The starting design is an 87-residue minibinder directed at a co-chaperone DjlA N-terminal domain-containing protein from Flavobacteriia. The target sequence shown may be one domain of that protein.

Target: MKNNDWTREEFLAYVLLYAAHCDYFEDSAELNFILSKVDDKTFHRIHTEVVVDAEDQKLDKIQQYVSENNLSQSEKEAIIRDIKNVFFADGTVDIFEKNLFAVLKKIIG

Starting design: DNYYVKYKKFPNDEEYVSVENIKYLLLIILEQAGVEDKKLIEKVLKAKKGDIEEVAMEVKRKVKSPKYQHKALSLLMAFLQWNRLNQ

Modelled complex:
């Protein structure tokens, strides 16, 4: 979706899959968590979108959705909590994930 | 131990996006990729905020693995987005 016309569920899937793809590979714990938040159809379609999107588009698309959609404070807090759960899925967070998490919190907050 | 709570107490988010941390992350990428280019390593060490895009792209071009190319490019995009948001 080049024009960033995601539903809220599609946006959540994109952000979480982007976070999970931080190390280039995704592990099963991260994917299982994401599948607990979004349905299979949304997951598979958005996973393809994240993988196909050029790296220089991904954060811009996330920012554009946040700028164009009036997320409540409650919604923002829930999304940030979900991103955290992706990064901490295996119980540890590396310095690259902490850098990206800081950026994502700034975009969404 | 709650590692996240303990860690959150000492560093803040701005430290993770500092120029110094970005340079550190670029050096980690070079190390993990097995790159021993002393000139590039010194260029990263001497880089200032305005040099980060150039040196990150040099790191990306120097590493051969798609994994490390992805890490370098992702790091650069996050840095550029952070700077946009903090104008």
């Amino acid at each position: 979706m080049k024009n960033n016309d995601w539903t809220r569920e599609e946006f959540l899937a994109y952000v979480l899959l982007y976070a999970a793809h931080c190390d280039y590979f995704e592990d099963s714990a991260e994917l299982n968590f994401i599948l607990s938040k979004v349905d299979d159809k949304t997951f598979h379609r958005i996973h393809t979108e994240v993988v196909v999107d050029a790296e220089d588009q991904k954060l811009d698309k996330i920012q554009q959705y946040v700028s164009e959609n009036n997320l409540s404070q409650s919604e923002k807090e829930a999304i940030i909590r979900d991103i955290k759960n992706v990064f901490f899925a295996d119980g540890t967070v590396d310095i690259f994930e902490k850098n990206l998490f800081a950026v994502l919190k700034k975009i969404i907050g | 131990d709650n590692y996240y709570v303990k860690y959150k107490k000492f560093p803040n988010d701005e430290e993770y996006v500092s120029v110094e941390n970005i340079k550190y992350l670029l050096l980690i990428i070079l190390e993990q990729a097995g790159v021993e280019d002393k000139k590039l390593i010194e260029k990263v060490l001497k880089a200032k905020k305005g040099d980060i895009e150039e040196v990150a792209m040099e790191v990306k071009r120097k590493v051969k693995s798609p994994k490390y190319q992805h890490k370098a490019l992702s790091l650069l995009m996050a840095f550029l987005q952070w700077n946009r948001l903090n104008q």

All structures and outcomes here are computed predictions of the interface, and none is a laboratory measurement.

The binder lays its helix 6 across a largely helical site. At one end, binder P66, K67 and H70 meet the target's loop residue Y24. In the middle, binder L73, S74 and M77 face target E55. At the other end, binder A78, Q81, W82 and L85 cover target L59, V103, K106 and I107, and binder R84 forms a salt bridge with target D60. Helices 2 and 3 of the binder lie against the target's I95 to K105 stretch.

Each step mutates the reference, meaning the best design so far, and is compared with it.

## Step 1: I29L and L85F

Binder I29, in helix 3, rests on target F96, and binder L85, in helix 6, on target K106 and I107. In the I29L/L85F variant, predicted binding is far weaker than in the reference. Both new side chains keep the same partners, and binder Q81 gains target V103, so the contacts do not explain the drop. Either mutation could be responsible.

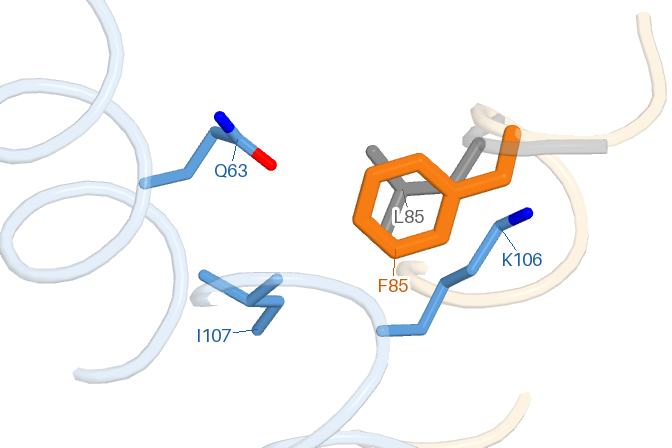
L85F beside target Q63, K106 and I107, with the old side chain gray, the new one orange and target residues blue, as in all close-ups. The close-ups each come from a single predicted structure, whose polar contacts are dashed; the text counts only contacts that most of the models share.

## Step 2: L25V and L85Y

Binder L25, in helix 3, lies against target I95, F96 and N99, while binder L85 covers target K106 and I107. Modelled binding after L25V and L85Y falls far below that of the reference. The variant cannot be placed reliably on the target, so its contacts are unknown. Valine may be too short, tyrosine too bulky, or both.

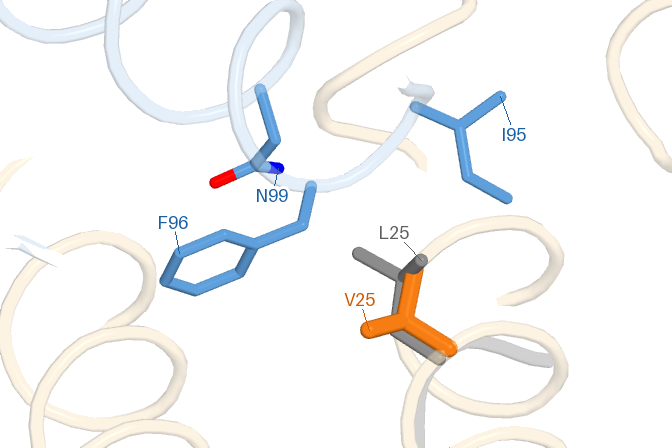
L25V with target I95, F96 and N99.

## Step 3: K71V

Binder K71, in helix 6, leans on target F96. The K71V variant's expected affinity is lower than that of the reference. Valine keeps F96 and adds target D23, and binder Q81 gains a hydrogen bond to target Q63. A nonpolar group may suit the acidic D23 less well than lysine's positive charge does.

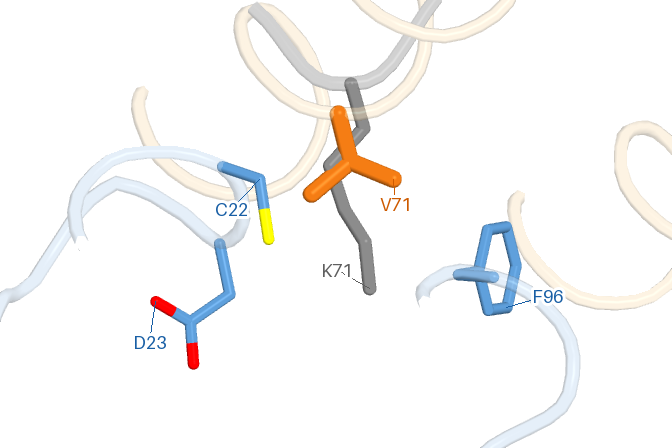
K71V with target C22, D23 and F96.

## Step 4: D13N and L75F

Binder D13, in helix 2, touches target A102 and forms a salt bridge with target K105. Binder L75, in helix 6, only grazes target N99. Set against the reference, the D13N/L75F variant is predicted to bind far worse. No dependable binding position emerges. Asparagine lacks the charge for the salt bridge, and phenylalanine may crowd its neighbours, but these possibilities cannot be separated.

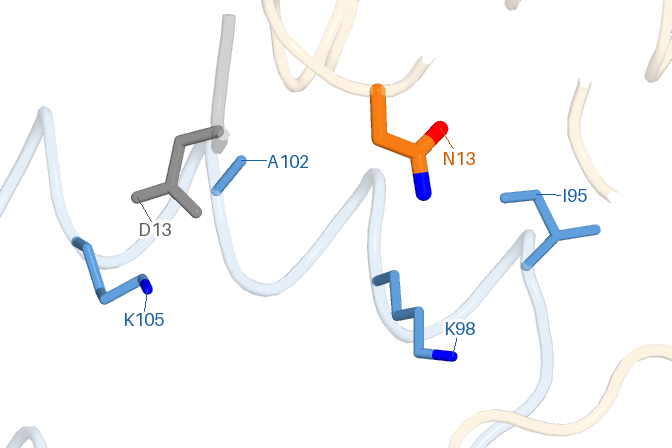
D13N with target I95, K98, A102 and K105, the variant laid onto the earlier design's pose.

## Step 5: H70I

Binder H70, in helix 6, hydrogen-bonds to the backbone of target H21 and lies against target Y24. In the H70I variant, computed binding is about as strong as in the reference. Isoleucine trades both contacts for target E55. Elsewhere, binder Q81 and N86 gain hydrogen bonds to target Q63 and K106, while binder K71 and M77 lose target F96 and E55, respectively. The histidine's hydrogen bond appears replaceable.

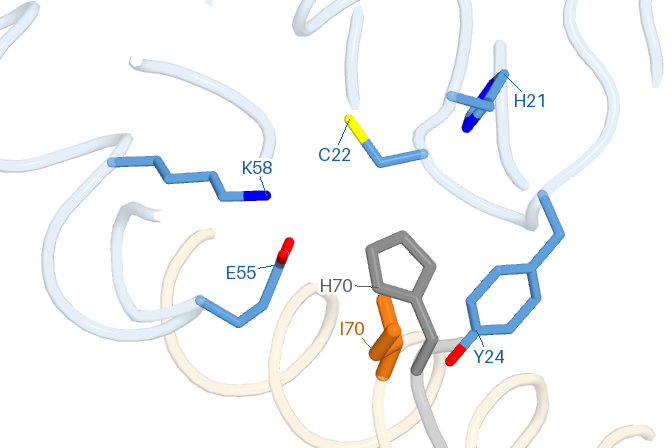
H70I with target H21, C22, Y24, E55 and K58.

## Step 6: S74V

Binder S74, midway along helix 6, hydrogen-bonds to target E55. Per the model, binding after S74V rises above that of the reference. Valine gives up the hydrogen bond but packs against target E55, F96 and L100. Binder H70 and K71 gain target C22 and D23, respectively, while binder I28 and I29 lose target F96. Covering nonpolar surface here is probably worth more than the serine's polar contact. S74V is carried forward into the reference.

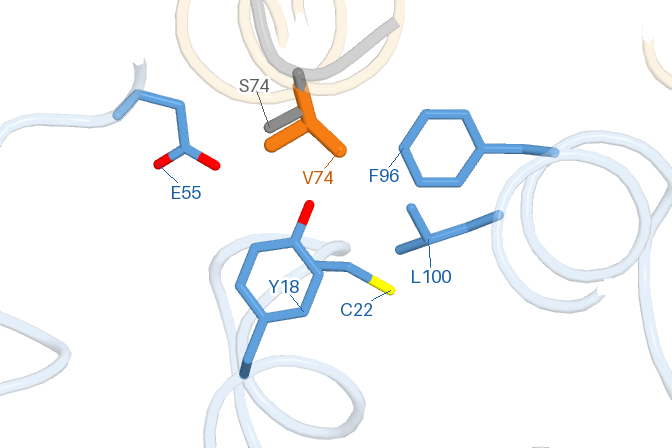
S74V with target Y18, C22, E55, F96 and L100.

## Step 7: A78H

Binder A78, a turn further along helix 6, sits against target V103. The A78H variant's predicted affinity is far lower than that of the reference. Histidine hydrogen-bonds to target Y18 and presses on target Y18, L59, L100 and V103, while binder K71 loses target D23. The added contacts probably reflect a polar ring forced into a tight, mostly nonpolar space.

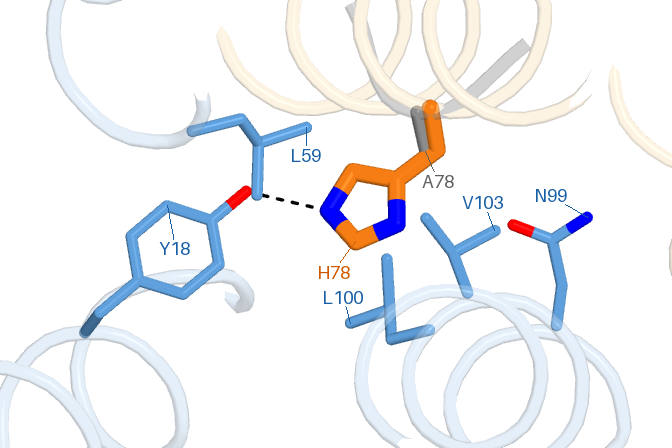
A78H with target Y18, L59, N99, L100 and V103.

## Step 8: K67F

Binder K67, early in helix 6, lies on target Y24 and F25. Compared with the reference, the K67F variant is indistinguishable in modelled binding. Phenylalanine keeps both partners. Binder I28 and I29 regain target F96, while binder H70, K71 and V74 lose target C22, D23 and F96, respectively. The lysine's carbon chain may already supply what packing this loop offers.

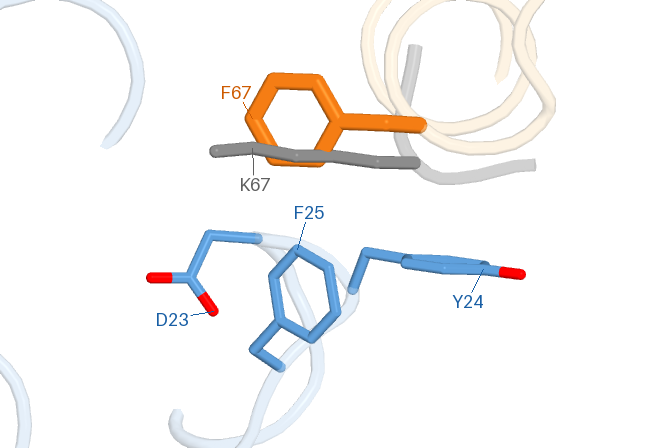
K67F with target D23, Y24 and F25.

## Step 9: Q81S and L85Y

In the reference, binder Q81 touches target L59 and I107 and hydrogen-bonds to target Q63. Binder L85 covers target K106 and I107. In the Q81S/L85Y variant, binding is expected to be far weaker than in the reference. Serine retains only L59 and tyrosine only K106, so both let go of I107. Binder V74 also loses target F96 and L100, among other shifts. Uncovering I107 is a plausible cause, though neither mutation can be singled out.

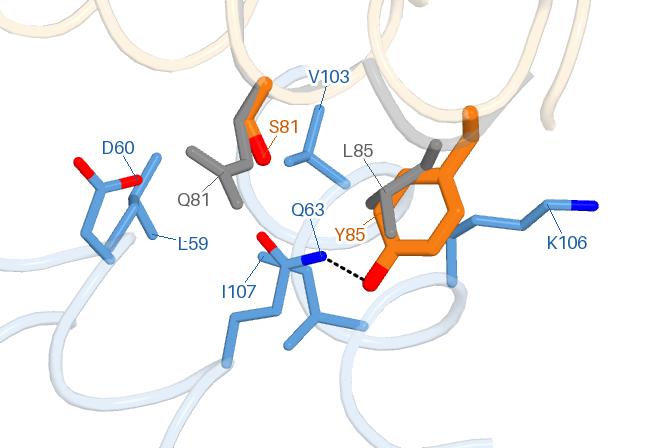
Q81S and L85Y with target L59, D60, Q63, V103, K106 and I107.

## Step 10: L85Q

Binder L85, which rests on target K106 and I107, is now mutated alone. Predicted binding after L85Q moves downward relative to the reference. Glutamine keeps K106 and hydrogen-bonds to target Q63, but leaves I107. Binder Q81 gains target V103, and binder K71 loses target D23. The hydrogen bond apparently does not repay the lost nonpolar packing. Since the variants with aromatic rings here also fare poorly, leucine's size and shape may matter too.

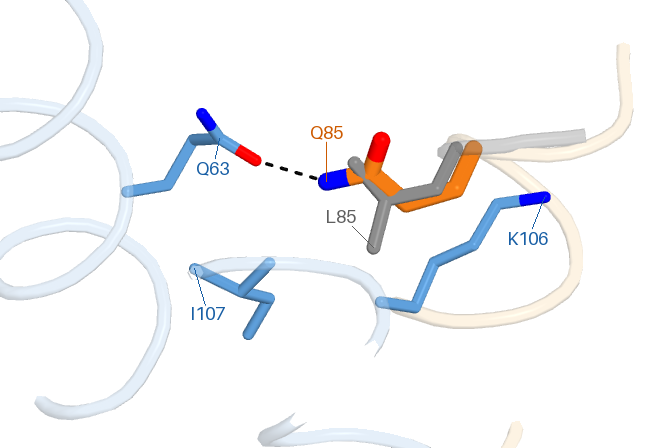
L85Q with target Q63, K106 and I107.

## Step 11: H70L and Q81M

Binder H70 hydrogen-bonds to the backbone of target H21 and touches target C22 and Y24. Binder Q81 meets target L59, Q63 and I107. The H70L/Q81M variant's computed affinity is higher than that of the reference.

Leucine packs against target H21, Y24 and E55, and methionine spans target L59, D60, Q63, V103 and I107. Binder I28 and I29 return to target F96, while binder K67 loses target F25 and binder K71 loses target D23 and F96. Both mutations exchange a hydrogen bond for broader nonpolar packing, which may explain the gain, although their shares are unknown. Both are carried forward.

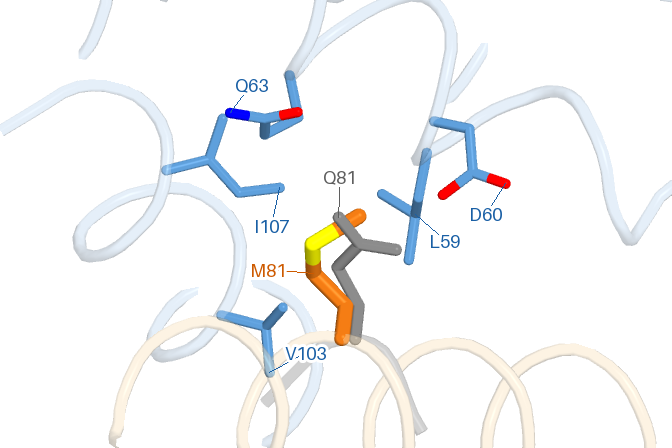
Q81M with target L59, D60, Q63, V103 and I107.

## Step 12: L25A and I29V

In helix 3, binder L25 covers target I95, F96 and N99, and binder I29 touches target F96. Set against the reference, the L25A/I29V variant is inferior in predicted binding. Alanine only brushes I95 and N99, valine makes no lasting contact, and the binder shifts position. Despite some new contacts elsewhere, binder D13 loses target A102, and binder Y16 loses target I95 and its backbone hydrogen bond to target N99. The shorter pair probably fails to seat this flank of the binder.

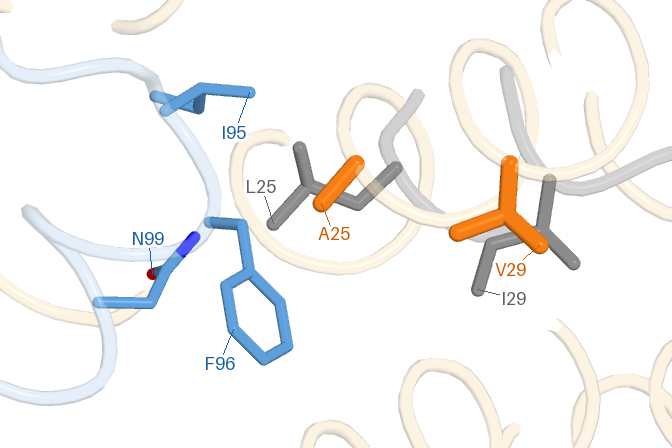
L25A and I29V with target I95, F96 and N99.

## Step 13: M81I

Binder M81 reaches target L59, D60, Q63, V103 and I107. In the M81I variant, modelled binding is weaker than in the reference. Isoleucine keeps L59, Q63 and I107 but misses D60 and V103. Nonpolar character alone seems insufficient, and methionine's longer, flexible chain probably fits this surface better.

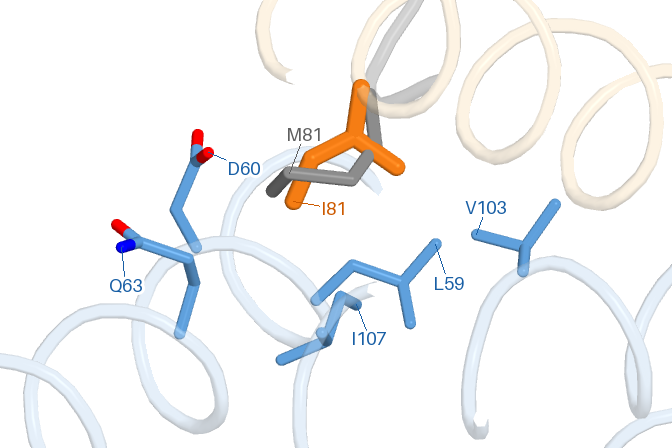
M81I with target L59, D60, Q63, V103 and I107.

## Step 14: Q32R

Binder Q32, in helix 3, has no persistent contact with the target. Per the model, binding after Q32R stays about level with the reference. Arginine just skims target F96, which binder K71 also regains. The position probably lies too far toward the rim to contribute much.

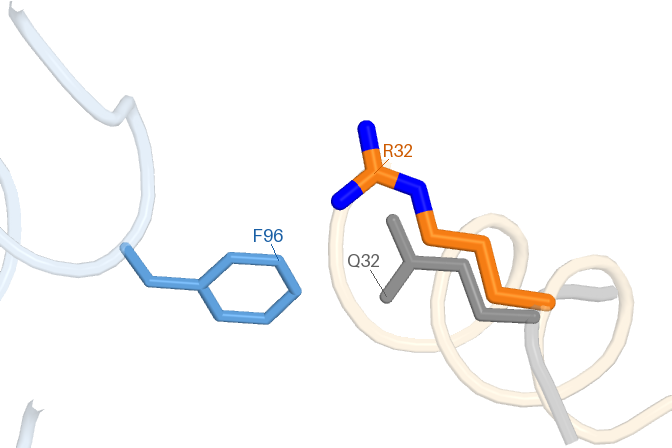
Q32R with target F96.

## Step 15: Y16L and Q32R

Binder Y16, in helix 2, lies on target I95 and K98 and makes a backbone hydrogen bond with target N99. Binder Q32 stands clear of the target. The Y16L/Q32R variant's expected affinity is about the same as that of the reference. Leucine preserves the tyrosine's contacts, and R32 and K71 behave as in step 14. Because Q32R alone is neutral, the aromatic ring at position 16 appears dispensable.

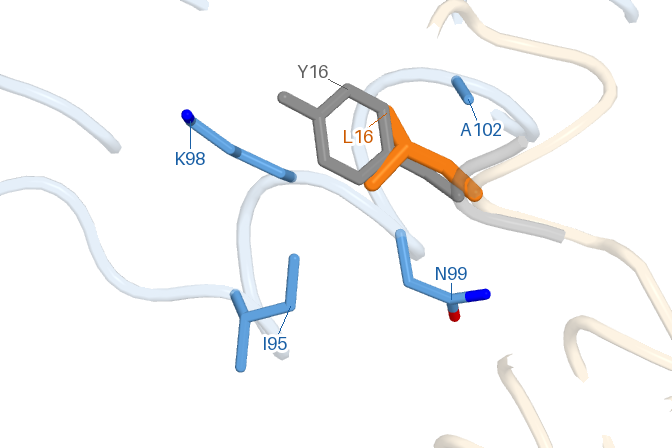
Y16L with target I95, K98, N99 and A102.

## Step 16: V5A and Q32R

Neither binder V5, in helix 1, nor binder Q32 holds a stable contact with the target. Compared with the reference, the V5A/Q32R variant shows essentially the same predicted binding. Alanine remains off the interface, and arginine again skims target F96. Binder K71 gains F96 and a salt bridge with target D23, without evident benefit.

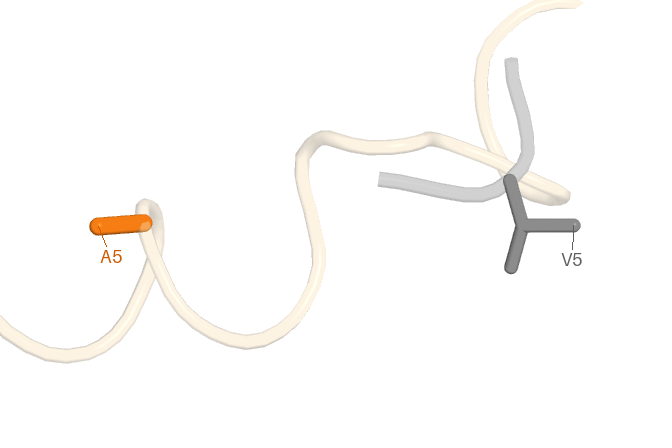
V5A, with the old binder laid onto the new pose and no target residue close enough to be drawn.

## Step 17: K67L and M81R

Binder K67 rests on target Y24, and binder M81 on target L59, D60, Q63, V103 and I107. In the K67L/M81R variant, computed binding is far weaker than in the reference. Both positions keep their partners, arginine adds a salt bridge with D60, and binder M77 gains target E55, so no lost contact explains the result. Placing a charge among L59, V103 and I107 may be costly. Position 67 tolerates phenylalanine, which points toward M81R, but K67L is not tested alone.

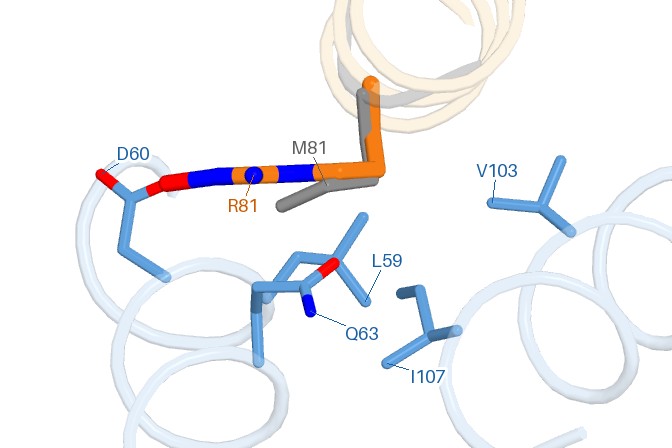
M81R with target L59, D60, Q63, V103 and I107.

## The final design

The best design overall is that of step 11, carrying H70L, S74V and Q81M. It is predicted to bind far better than the starting design, and its interface is modelled with confidence.

Final design: DNYYVKYKKFPNDEEYVSVENIKYLLLIILEQAGVEDKKLIEKVLKAKKGDIEEVAMEVKRKVKSPKYQLKALVLLMAFLMWNRLNQ

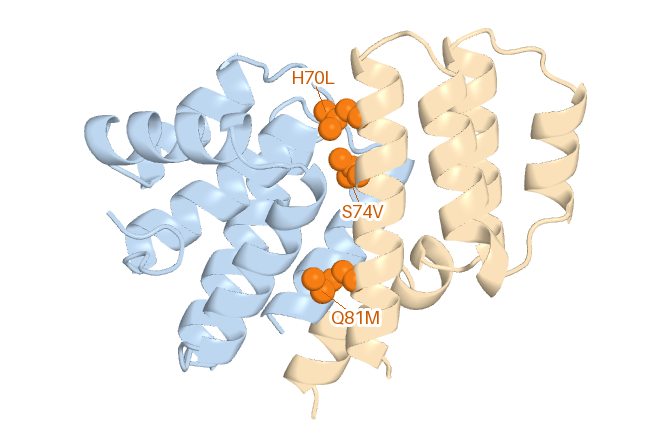
The whole final complex, with the target pale blue, the binder pale orange and side chains that differ from the start shown as orange spheres.

## What the target wants

The predictions favor a well-fitted nonpolar face on binder helix 6. They prefer valine to serine at position 74, against target E55 and L100, and small alanine to histidine at 78, against target V103. Long, uncharged methionine does best at 81, spanning target L59, V103 and I107, and leucine does best at 85, over target K106 and I107. Leucine at 70, beside target H21 and Y24, is favored together with M81, and lysine is preferred to valine at 71.

On the flank, the predictions support keeping binder L25 and I29 against target F96. The final design also retains salt bridges from binder D13 to target K105 and from binder R84 to target D60, though neither is tested in isolation. Binder positions 5, 16, 32 and 67 tolerate V5A, Y16L, Q32R and K67F.

The predictions disfavor a bulky polar residue at binder position 78, isoleucine at 81, glutamine at 85, and shortening 25 and 29 together. Serine or arginine at 81, aromatic rings at 85 and the D13N/L75F pair also warrant caution, on evidence from double mutants alone. On this target, an added hydrogen bond or salt bridge is a poor guide to predicted binding, and snug nonpolar packing appears to matter more.